# Side-chain changes in a minibinder against a Devosia DUF6950 protein

The target was a DUF6950 domain-containing protein from Devosia, possibly a single domain of it: MPWPPAIPARVPGWERAFVAVMTEQLALPFGWSPDAHCLGTPALLCVGMTGVDPMHGFKRHSTEAAAWKQLFKLGFSDVEGALQAVFPEISPLLARRGDCGILDQEVEGRPSIATFVIMGSQAVGRSPRGPVYVPVGALRRCFAIGAP

The starting design was a 67-residue minibinder: SQEELISQLEDLALEVMDTGRNDEESQAAFDEIFSLLAEVKKDGSAKMQRKVAKAIERLSAEVARMQ

The two are predicted to dock like this:
């Protein structure tokens, strides 16, 4: 089965799934979780909003390192490359609620790529100090979750 | 109860989405709703529940005016 799978349009009622996923994700302590594998919150949104798990067929691992080792074997070294492979890139001007994007950050003095979710005119990402909001236009790259 | 407040906040978030608006007022309401969700899920104390219940009353009126 080829990866990544084709991602269909959002299903009717996707708005409820969006609220449910974001409610859960924003309440969690900062950190990696096995439920999202390496794509993070965007993978969970994709499942809820479209019914398709972009990580379908991947082993679920108890550690972040083991999960990333699987993706390294497929040629992906970070979340940016994985998102680009799974979701169509779009201009931040076209991004809408439920889409995602990325921004560079530092975690404990080390460079990191933070994933953000478009909430409207702003996007939210998780950080060690809680949720962080930025204007959508500040995102370096944006990706559509769900076909047009 | 904590569960009731969570459900009310989720319903308010859906009401904001149903307006179809993406202006500063709607975004601020949406952001506050999610902030309160995080607070009440983390802290289920009676004091936090009263704070959230009061905020829900204000937010309900604000969201209704957006319609």
């Amino acid at each position: 089965m080829p990866w990544p799978p084709a991602i269909p349009a959002r299903v009717p009622g996707w708005e409820r799934a969006f609220v449910a996923v974001m409610t859960e994700q924003l309440a969690l302590p900062f950190g990696w979780s096995p439920d999202a594998h390496c794509l993070g919150t965007p993978a969970l949104l994709c499942v809820g909003m479209t019914g398709v798990d972009p990580m379908h067929g991947f082993k679920r691992h108890s550690t972040e390192a083991a999960a990333w080792k699987q993706l390294f074997k497929l040629g992906f070294s970070d979340v940016e490359g994985a998102l680009q492979a799974v979701f169509p890139e779009i201009s931040p001007l076209l991004a809408r609620r439920g889409d995602c994007g990325i921004l560079d950050q530092e975690v404990e003095g080390r460079p990191s790529i933070a994933t953000f979710v478009i909430m409207g005119s702003q996007a939210v990402g998780r950080s060690p100090r809680g949720p962080v909001y930025v204007p959508v236009g500040a995102l370096r790259r944006c990706f559509a979750i769900g076909a047009p | 109860s904590q569960e009731e407040l969570i459900s009310q906040l989720e319903d308010l978030a859906l009401e904001v989405m149903d307006t179809g608006r993406n202006d500063e007022e709607s975004q601020a309401a949406f952001d506050e709703i999610f902030s309160l969700l995080a607070e009440v899920k983390k802290d289920g104390s009676a004091k936090m529940q009263r704070k959230v219940a009061k905020a829900i009353e204000r937010l309900s009126a604000e969201v209704a005016r957006m319609q």

The site on the target comprised a helical stretch from E15 to A27, the loop residues R97, M119 and S121, and the strand residues Q122, P131 and Y133. The binder's first helix lay against target E15, R16 and V19, while its second ran from target S121 and Y133 to T23 and A27. All structures and binding outcomes here are computed predictions, not measurements. Every change was made in the binder, on the running best.

## 1. Positions 7 and 34

Changing S to D at position 7 and F to V at position 34 was predicted to benefit binding. Binder F34, in the second helix, had touched target V19, M22, T23, L26 and M119; the smaller valine kept only T23 and L26. Binder K41 also lost target T23, and binder F30 lost target R97. Position 7 made no lasting contact in either form, but binder E10 gained a salt bridge with target R16, which may have offset the lost packing. This variant became the running best.

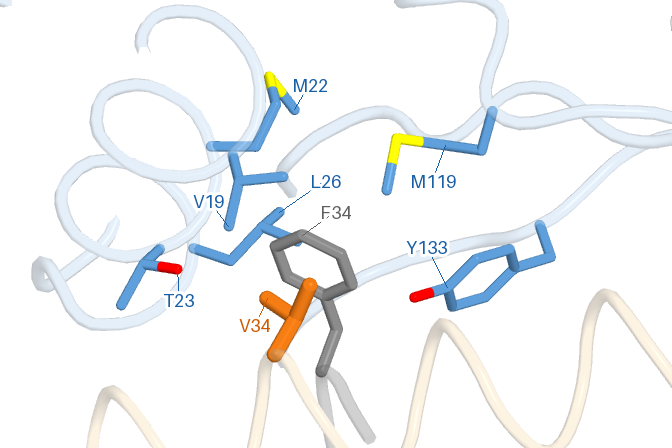
F to V at position 34 near target V19, M22, T23 and L26, with the old side chain gray, the new one orange and target residues blue. Each close-up shows one of several predicted models, with close polar atoms joined by dashes; the discussion ignores those that don't recur across predictions.

## 2. Positions 10, 30 and 38

With E to M at position 10, F to W at 30 and A to Y at 38, the predicted hold on the target was far looser. The variant could not be placed reliably. Methionine could not replace the salt bridge from binder E10 to target R16, and the larger rings may have crowded target M119 and A27, beside binder positions 30 and 38 respectively.

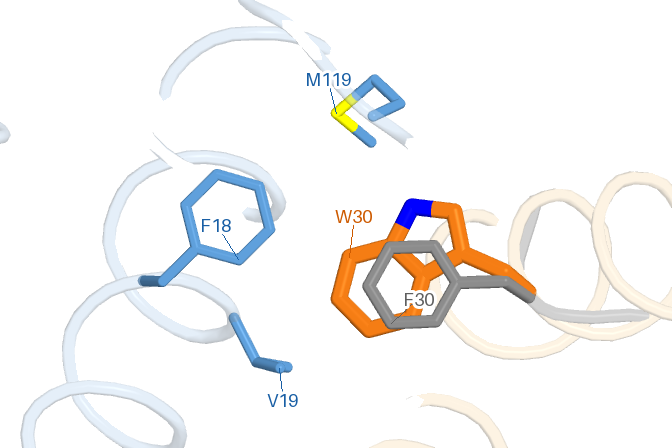
F to W at position 30, laid onto the earlier pose, with target F18, V19 and M119.

## 3. Positions 11 and 14

The variant with D to E at position 11 and L to R at 14 was predicted to be a far weaker binder. Its position on the target was uncertain. In the first helix, binder D11 had paired with target R16, and binder L14 had rested against target E15. Arginine might have paired with E15, but it also brought a positive charge near R16, a possible source of repulsion.

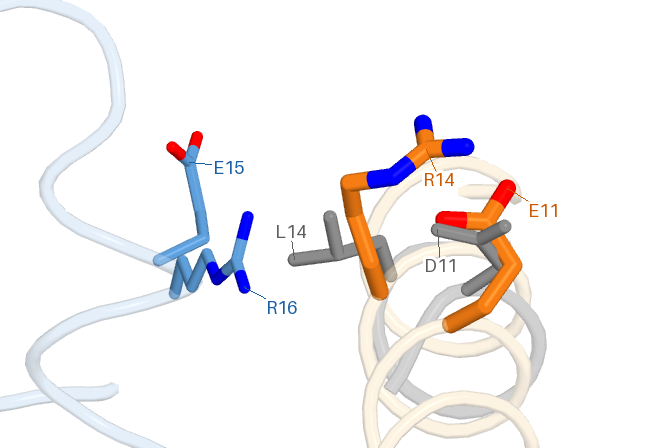
L to R at position 14 and D to E at 11, with target E15 and R16.

## 4. Positions 31 and 38

Changing D to T at position 31 and A to R at 38 was very harmful to predicted binding. No dependable arrangement emerged. Binder D31 had lain against target Y133, and binder A38 had grazed target A27. Threonine, branched near the backbone, may have fitted the tyrosine poorly, or the long arginine may have lacked room.

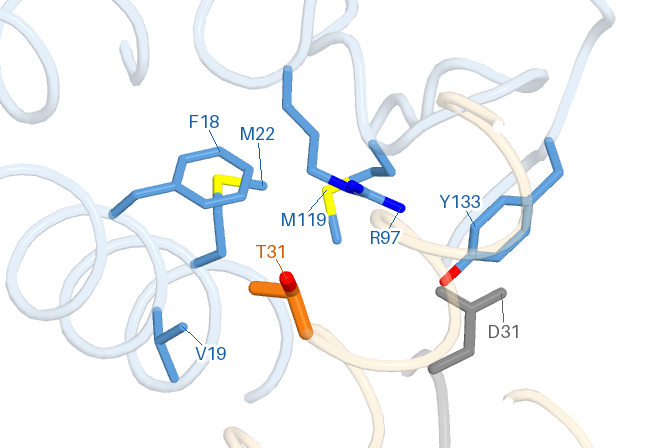
D to T at position 31, laid onto the earlier pose, with target R97, M119 and Y133.

## 5. Positions 37, 38 and 41

After L to W at position 37, A to I at 38 and K to Q at 41, the computed grip was much looser. The binding mode was unresolved. Binder L37 had contacted target T23, whereas binder K41 had no stable partner. Enlarging both 37 and 38 may have pushed the second helix away from target T23 and A27.

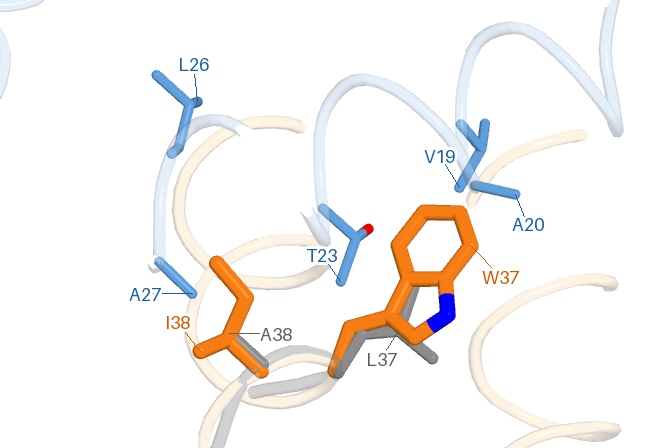
L to W at position 37 and A to I at 38, laid onto the earlier pose, with target T23, L26 and A27.

## 6. Positions 14 and 30

The variant carrying L to V at position 14 and F to W at 30 was expected to bind far more weakly. It had no trustworthy placement. Valine shortened the side chain that met target E15, and tryptophan enlarged the one on target M119. Tryptophan here had also accompanied the loss in variant 2, suggesting limited space, though it was never tested alone.

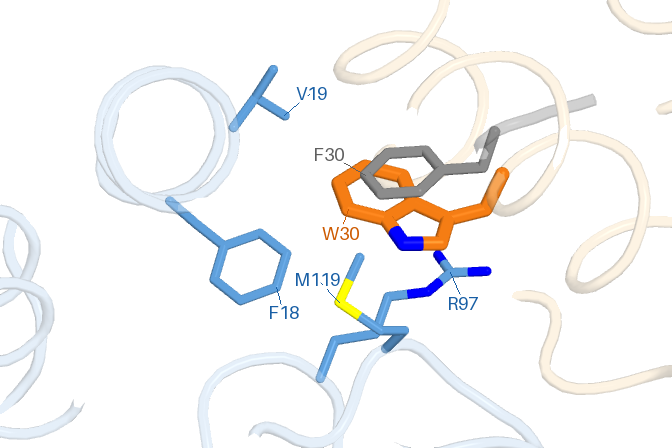
F to W at position 30, with target F18, V19, R97 and M119.

## 7. Positions 14, 22 and 31

Changing L to Q at position 14, N to G at 22 and D to L at 31 greatly harmed predicted binding. The binder shifted. Its Q14 left target E15 and only brushed R16, and its loop glycine lost the asparagine's slight contact with target S121. Binder L31 kept target Y133 and added M119, while binder Q27 gained target G120 and S121, and binder F30 traded target M119 for R97. However, binder M17 lost target F18 and binder V34 lost target T23, so poorer seating on the target helix may have outweighed the gains.

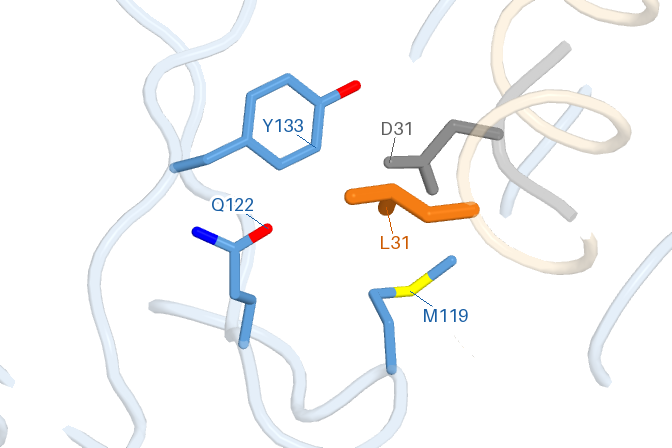
D to L at position 31, with target M119, Q122 and Y133.

## 8. Positions 14, 22 and 37

With L to I at position 14, N to H at 22 and L to I at 37, the modelled hold was far looser. The complex could not be defined with confidence. The leucines had met target E15 and T23, and the asparagine had skimmed target S121. Isoleucine matches leucine in size but branches earlier, so shape may have mattered, although the bulkier histidine could also have been responsible.

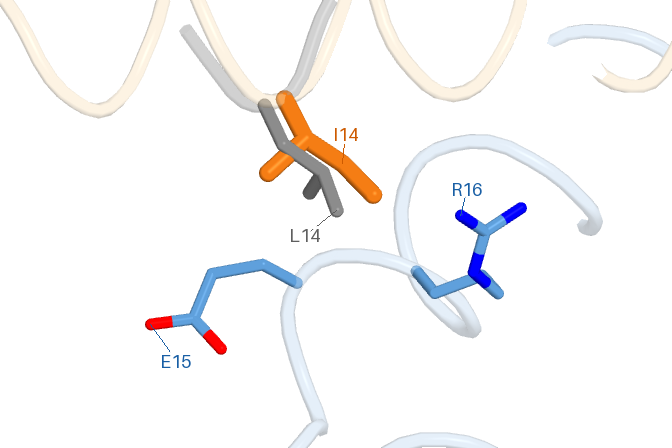
L to I at position 14, with target E15 and R16.

## 9. Positions 10 and 30

The variant with E to T at position 10 and F to V at 30 was a stronger predicted binder than the running best. Binder T10 stayed against target R16 without the salt bridge. Binder V30 only grazed target R97 and M119, where phenylalanine had rested on M119, and binder Q27 gained contact with target G120. Smaller side chains may have let the binder settle nearer this loop. This variant became the running best.

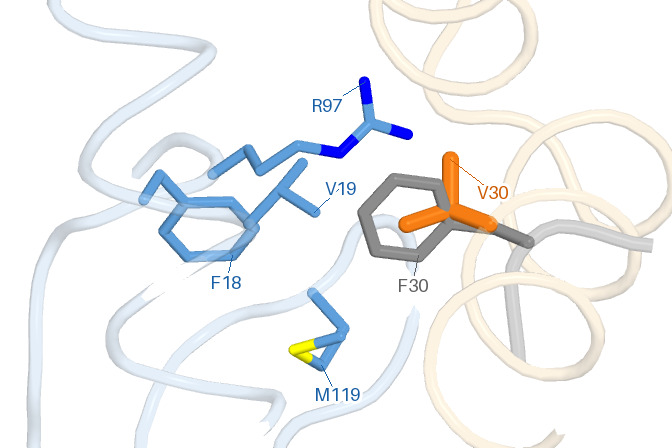
F to V at position 30, with target F18, V19, R97 and M119.

## 10. Positions 27 and 34

Changing Q to E at position 27 and V to A at 34 was very damaging to predicted binding. No reliable placement was found. Binder Q27 had hydrogen-bonded to target G120 and S121, including their backbone, and glutamate lacks the amide's ability to donate such bonds. Alanine also trimmed the side chain that by then rested on target M22.

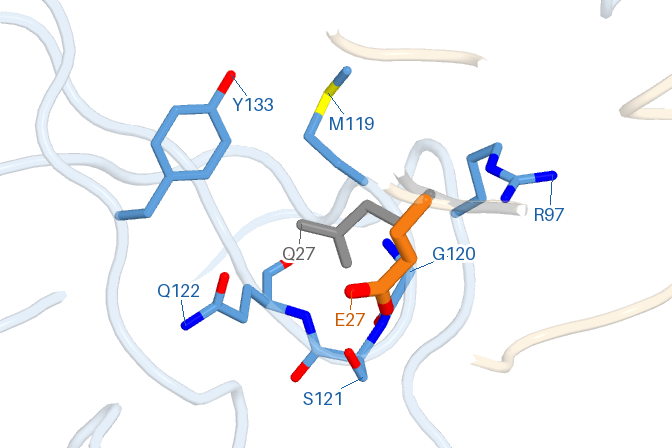
Q to E at position 27, laid onto the earlier pose, with target M119, G120 and S121.

## 11. Positions 17 and 24

After M to L at position 17 and E to S at 24, the expected hold was much looser. The binder's orientation was uncertain. Binder M17 had lain against target E15 and R97, while binder E24 had only brushed target S121. The shorter, branched leucine may have been unable to follow the flexible methionine's path.

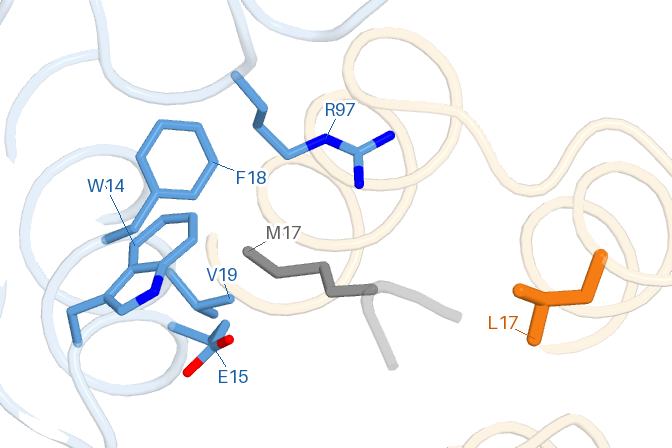
M to L at position 17, laid onto the earlier pose, with target E15, F18 and R97.

## 12. Positions 27, 30 and 31

The variant with Q to F at position 27, V to I at 30 and D to S at 31 was predicted to bind far more weakly. It lacked a well-defined binding mode. Phenylalanine could not make the glutamine's hydrogen bonds to target G120 and S121, a plausible cause. Isoleucine also added bulk near target M119, and serine offered less surface to target Y133.

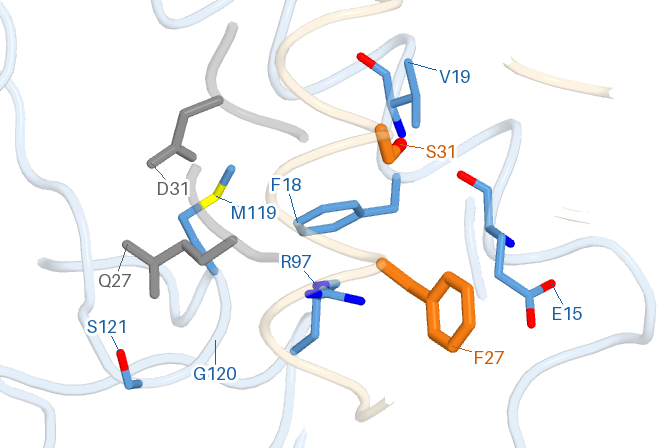
Q to F at position 27 and D to S at 31, laid onto the earlier pose, with target M119, G120 and S121.

## 13. Positions 17 and 27

For predicted binding, M to E at position 17 with Q to I at 27 was very harmful. The placement was again unreliable. Glutamate put a negative charge where methionine had touched target E15, possibly cancelling any attraction to target R97. Isoleucine had no polar group to offer target G120 and S121.

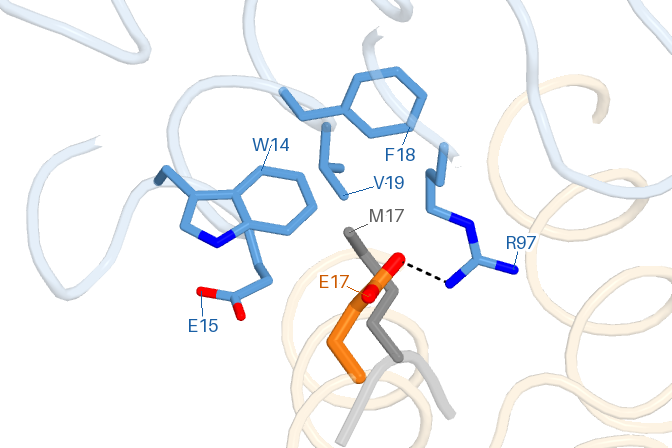
M to E at position 17, with target E15, F18 and R97.

## 14. Positions 10, 14 and 34

With T to A at position 10, L to W at 14 and V to S at 34, the computed hold was far looser. No convincing complex emerged. Binder T10 had met target R16, and binder L14 both E15 and R16, so one support shrank while its neighbour grew. The small, polar serine was probably also a poor partner for target M22.

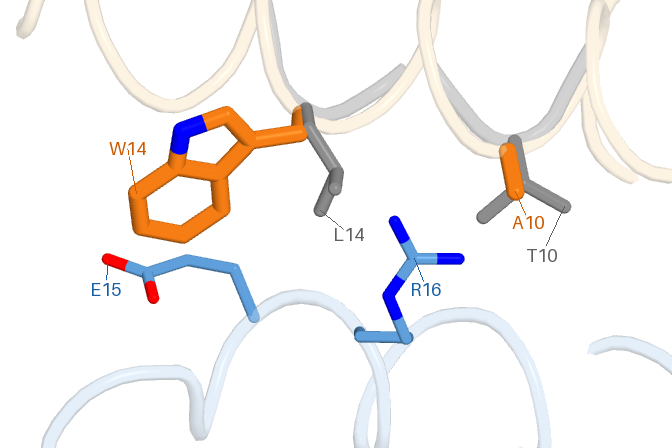
L to W at position 14 and T to A at 10, laid onto the earlier pose, with target E15 and R16.

## 15. Positions 11 and 27

The variant with D to E at position 11 and Q to E at 27 was a much weaker predicted binder. Its position could not be established. The first change lengthened the acid paired with target R16, and the second removed a hydrogen-bond donor beside target G120 and S121. Each had appeared in an earlier loss, and their effects could not be separated.

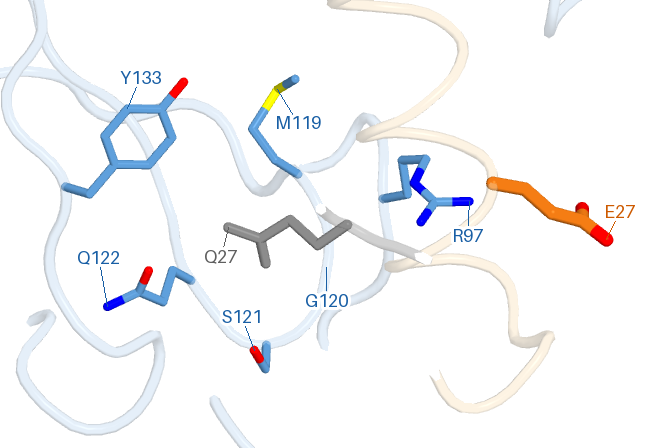
Q to E at position 27, laid onto the earlier pose, with target M119, G120 and S121.

## 16. Positions 10 and 11

Changing T to P at position 10 and D to E at 11 severely harmed predicted binding. Binder E11 kept the salt bridge with target R16, but proline made only glancing contact where threonine had rested on that arginine. Binder D18 also came near the like-charged target E15. These modest differences hardly explained so large a loss; proline, lacking a backbone NH, may have disturbed the first helix.

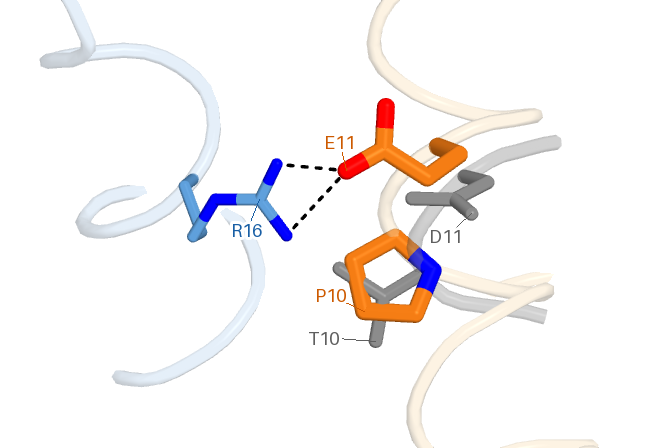
D to E at position 11 and T to P at 10, with target R16.

## 17. Positions 14 and 38

After L to A at position 14 and A to K at 38, the predicted grip was far looser. The variant had no dependable orientation. Alanine removed most of the side chain lying against target E15 and R16, and lysine put a long, charged chain where binder A38 had met target A27. Either a gap or crowding could have contributed.

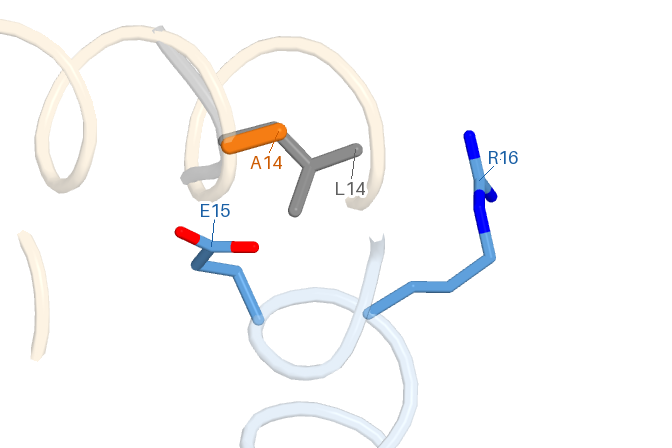
L to A at position 14, laid onto the earlier pose, with target E15 and R16.

## 18. Positions 29, 31 and 34

The variant with A to L at position 29, D to N at 31 and V to F at 34 was predicted to be a far stronger binder. Position 29 had no persistent contact before or after. Binder N31 stayed against target Y133 and added a hydrogen bond to it, while the restored F34 covered target V19, M22, T23 and L26, where valine had reached only M22.

The binder shifted, and its D7 gained a salt bridge and a backbone hydrogen bond with target R16, while its T10 reached target V19. Binder L14, M17 and Q27 lost target R16, E15 and G120 respectively. Broader hydrophobic contact and new polar bonds plausibly acted together. Since variant 1 had improved while losing F34, the ring's value may have depended on its surroundings. This variant became the running best.

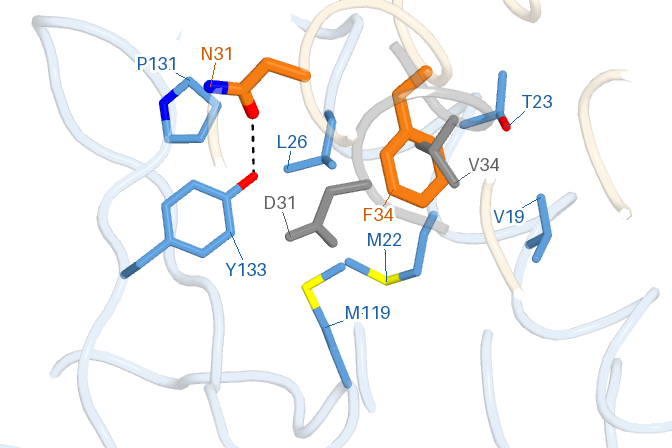
V to F at position 34 and D to N at 31, with target V19, M22, T23, L26 and Y133.

## 19. Positions 10 and 27

Changing T to F at position 10 and Q to L at 27 was very harmful to predicted binding. The variant could not be positioned reliably. Phenylalanine may have been too large for the threonine's place against target R16 and V19. Leucine could not keep the hydrogen bond that binder Q27 by then made to target Q122, beside Y133.

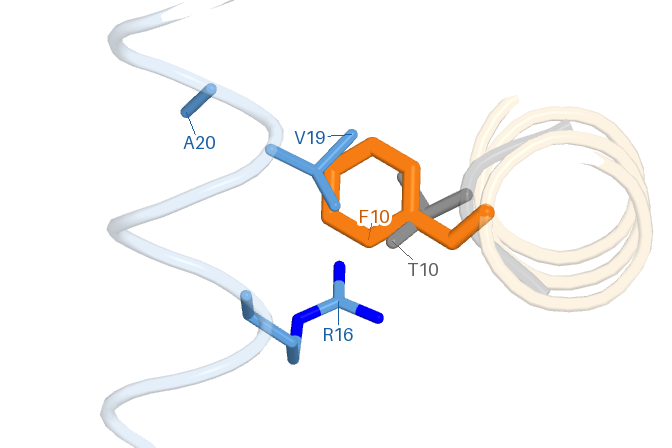
T to F at position 10, with target R16, V19 and A20.

## The final design and what the predictions favor

Variant 18 was the best overall, with a confidently modelled interface and far stronger predicted binding than the start. It differed from the starting binder by D7, T10, L29, V30 and N31.

Its sequence was: SQEELIDQLTDLALEVMDTGRNDEESQALVNEIFSLLAEVKKDGSAKMQRKVAKAIERLSAEVARMQ

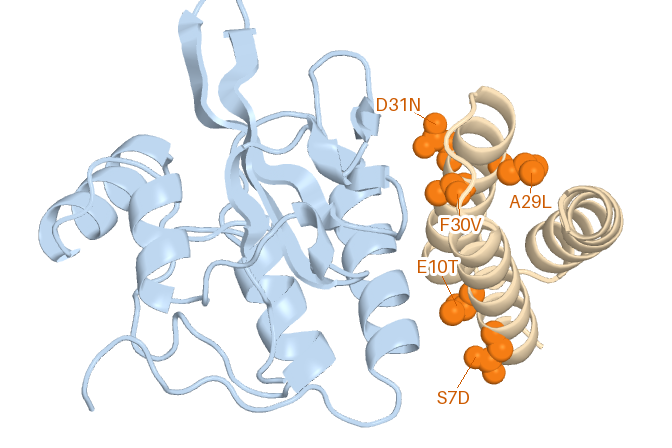
The whole final complex, with the target pale blue, the binder pale orange and side chains that differ from the start as orange spheres.

Because changes always came in groups, the preferences for individual positions are inferences. On the binder's first helix, the predictions favor aspartates at 7 and 11 to pair with target R16, and a compact threonine at 10 against target R16 and V19. They favor leucine at 14, against target E15, V19 and R97, and flexible methionine at 17, against target F18, R97 and M119. Binder D18 paired with target R97 despite lying near E15, and the backbone of the binder's loop bonded to target S121 and Q122.

On the second helix, the predictions favor amides at 27 and 31 to hydrogen-bond with target Q122 and Y133, alongside a small valine at 30. In that setting they favor phenylalanine at 34 over the patch of target V19, M22, T23 and L26, with leucine at 37 on target T23.

They argue against replacing binder L14, M17 or Q27, lengthening D11, or putting proline at 10. Large rings at 10, 30 or 37, alanine or serine at 34, and the larger replacements for alanine at 38 likewise appeared only in variants with much weaker predicted binding.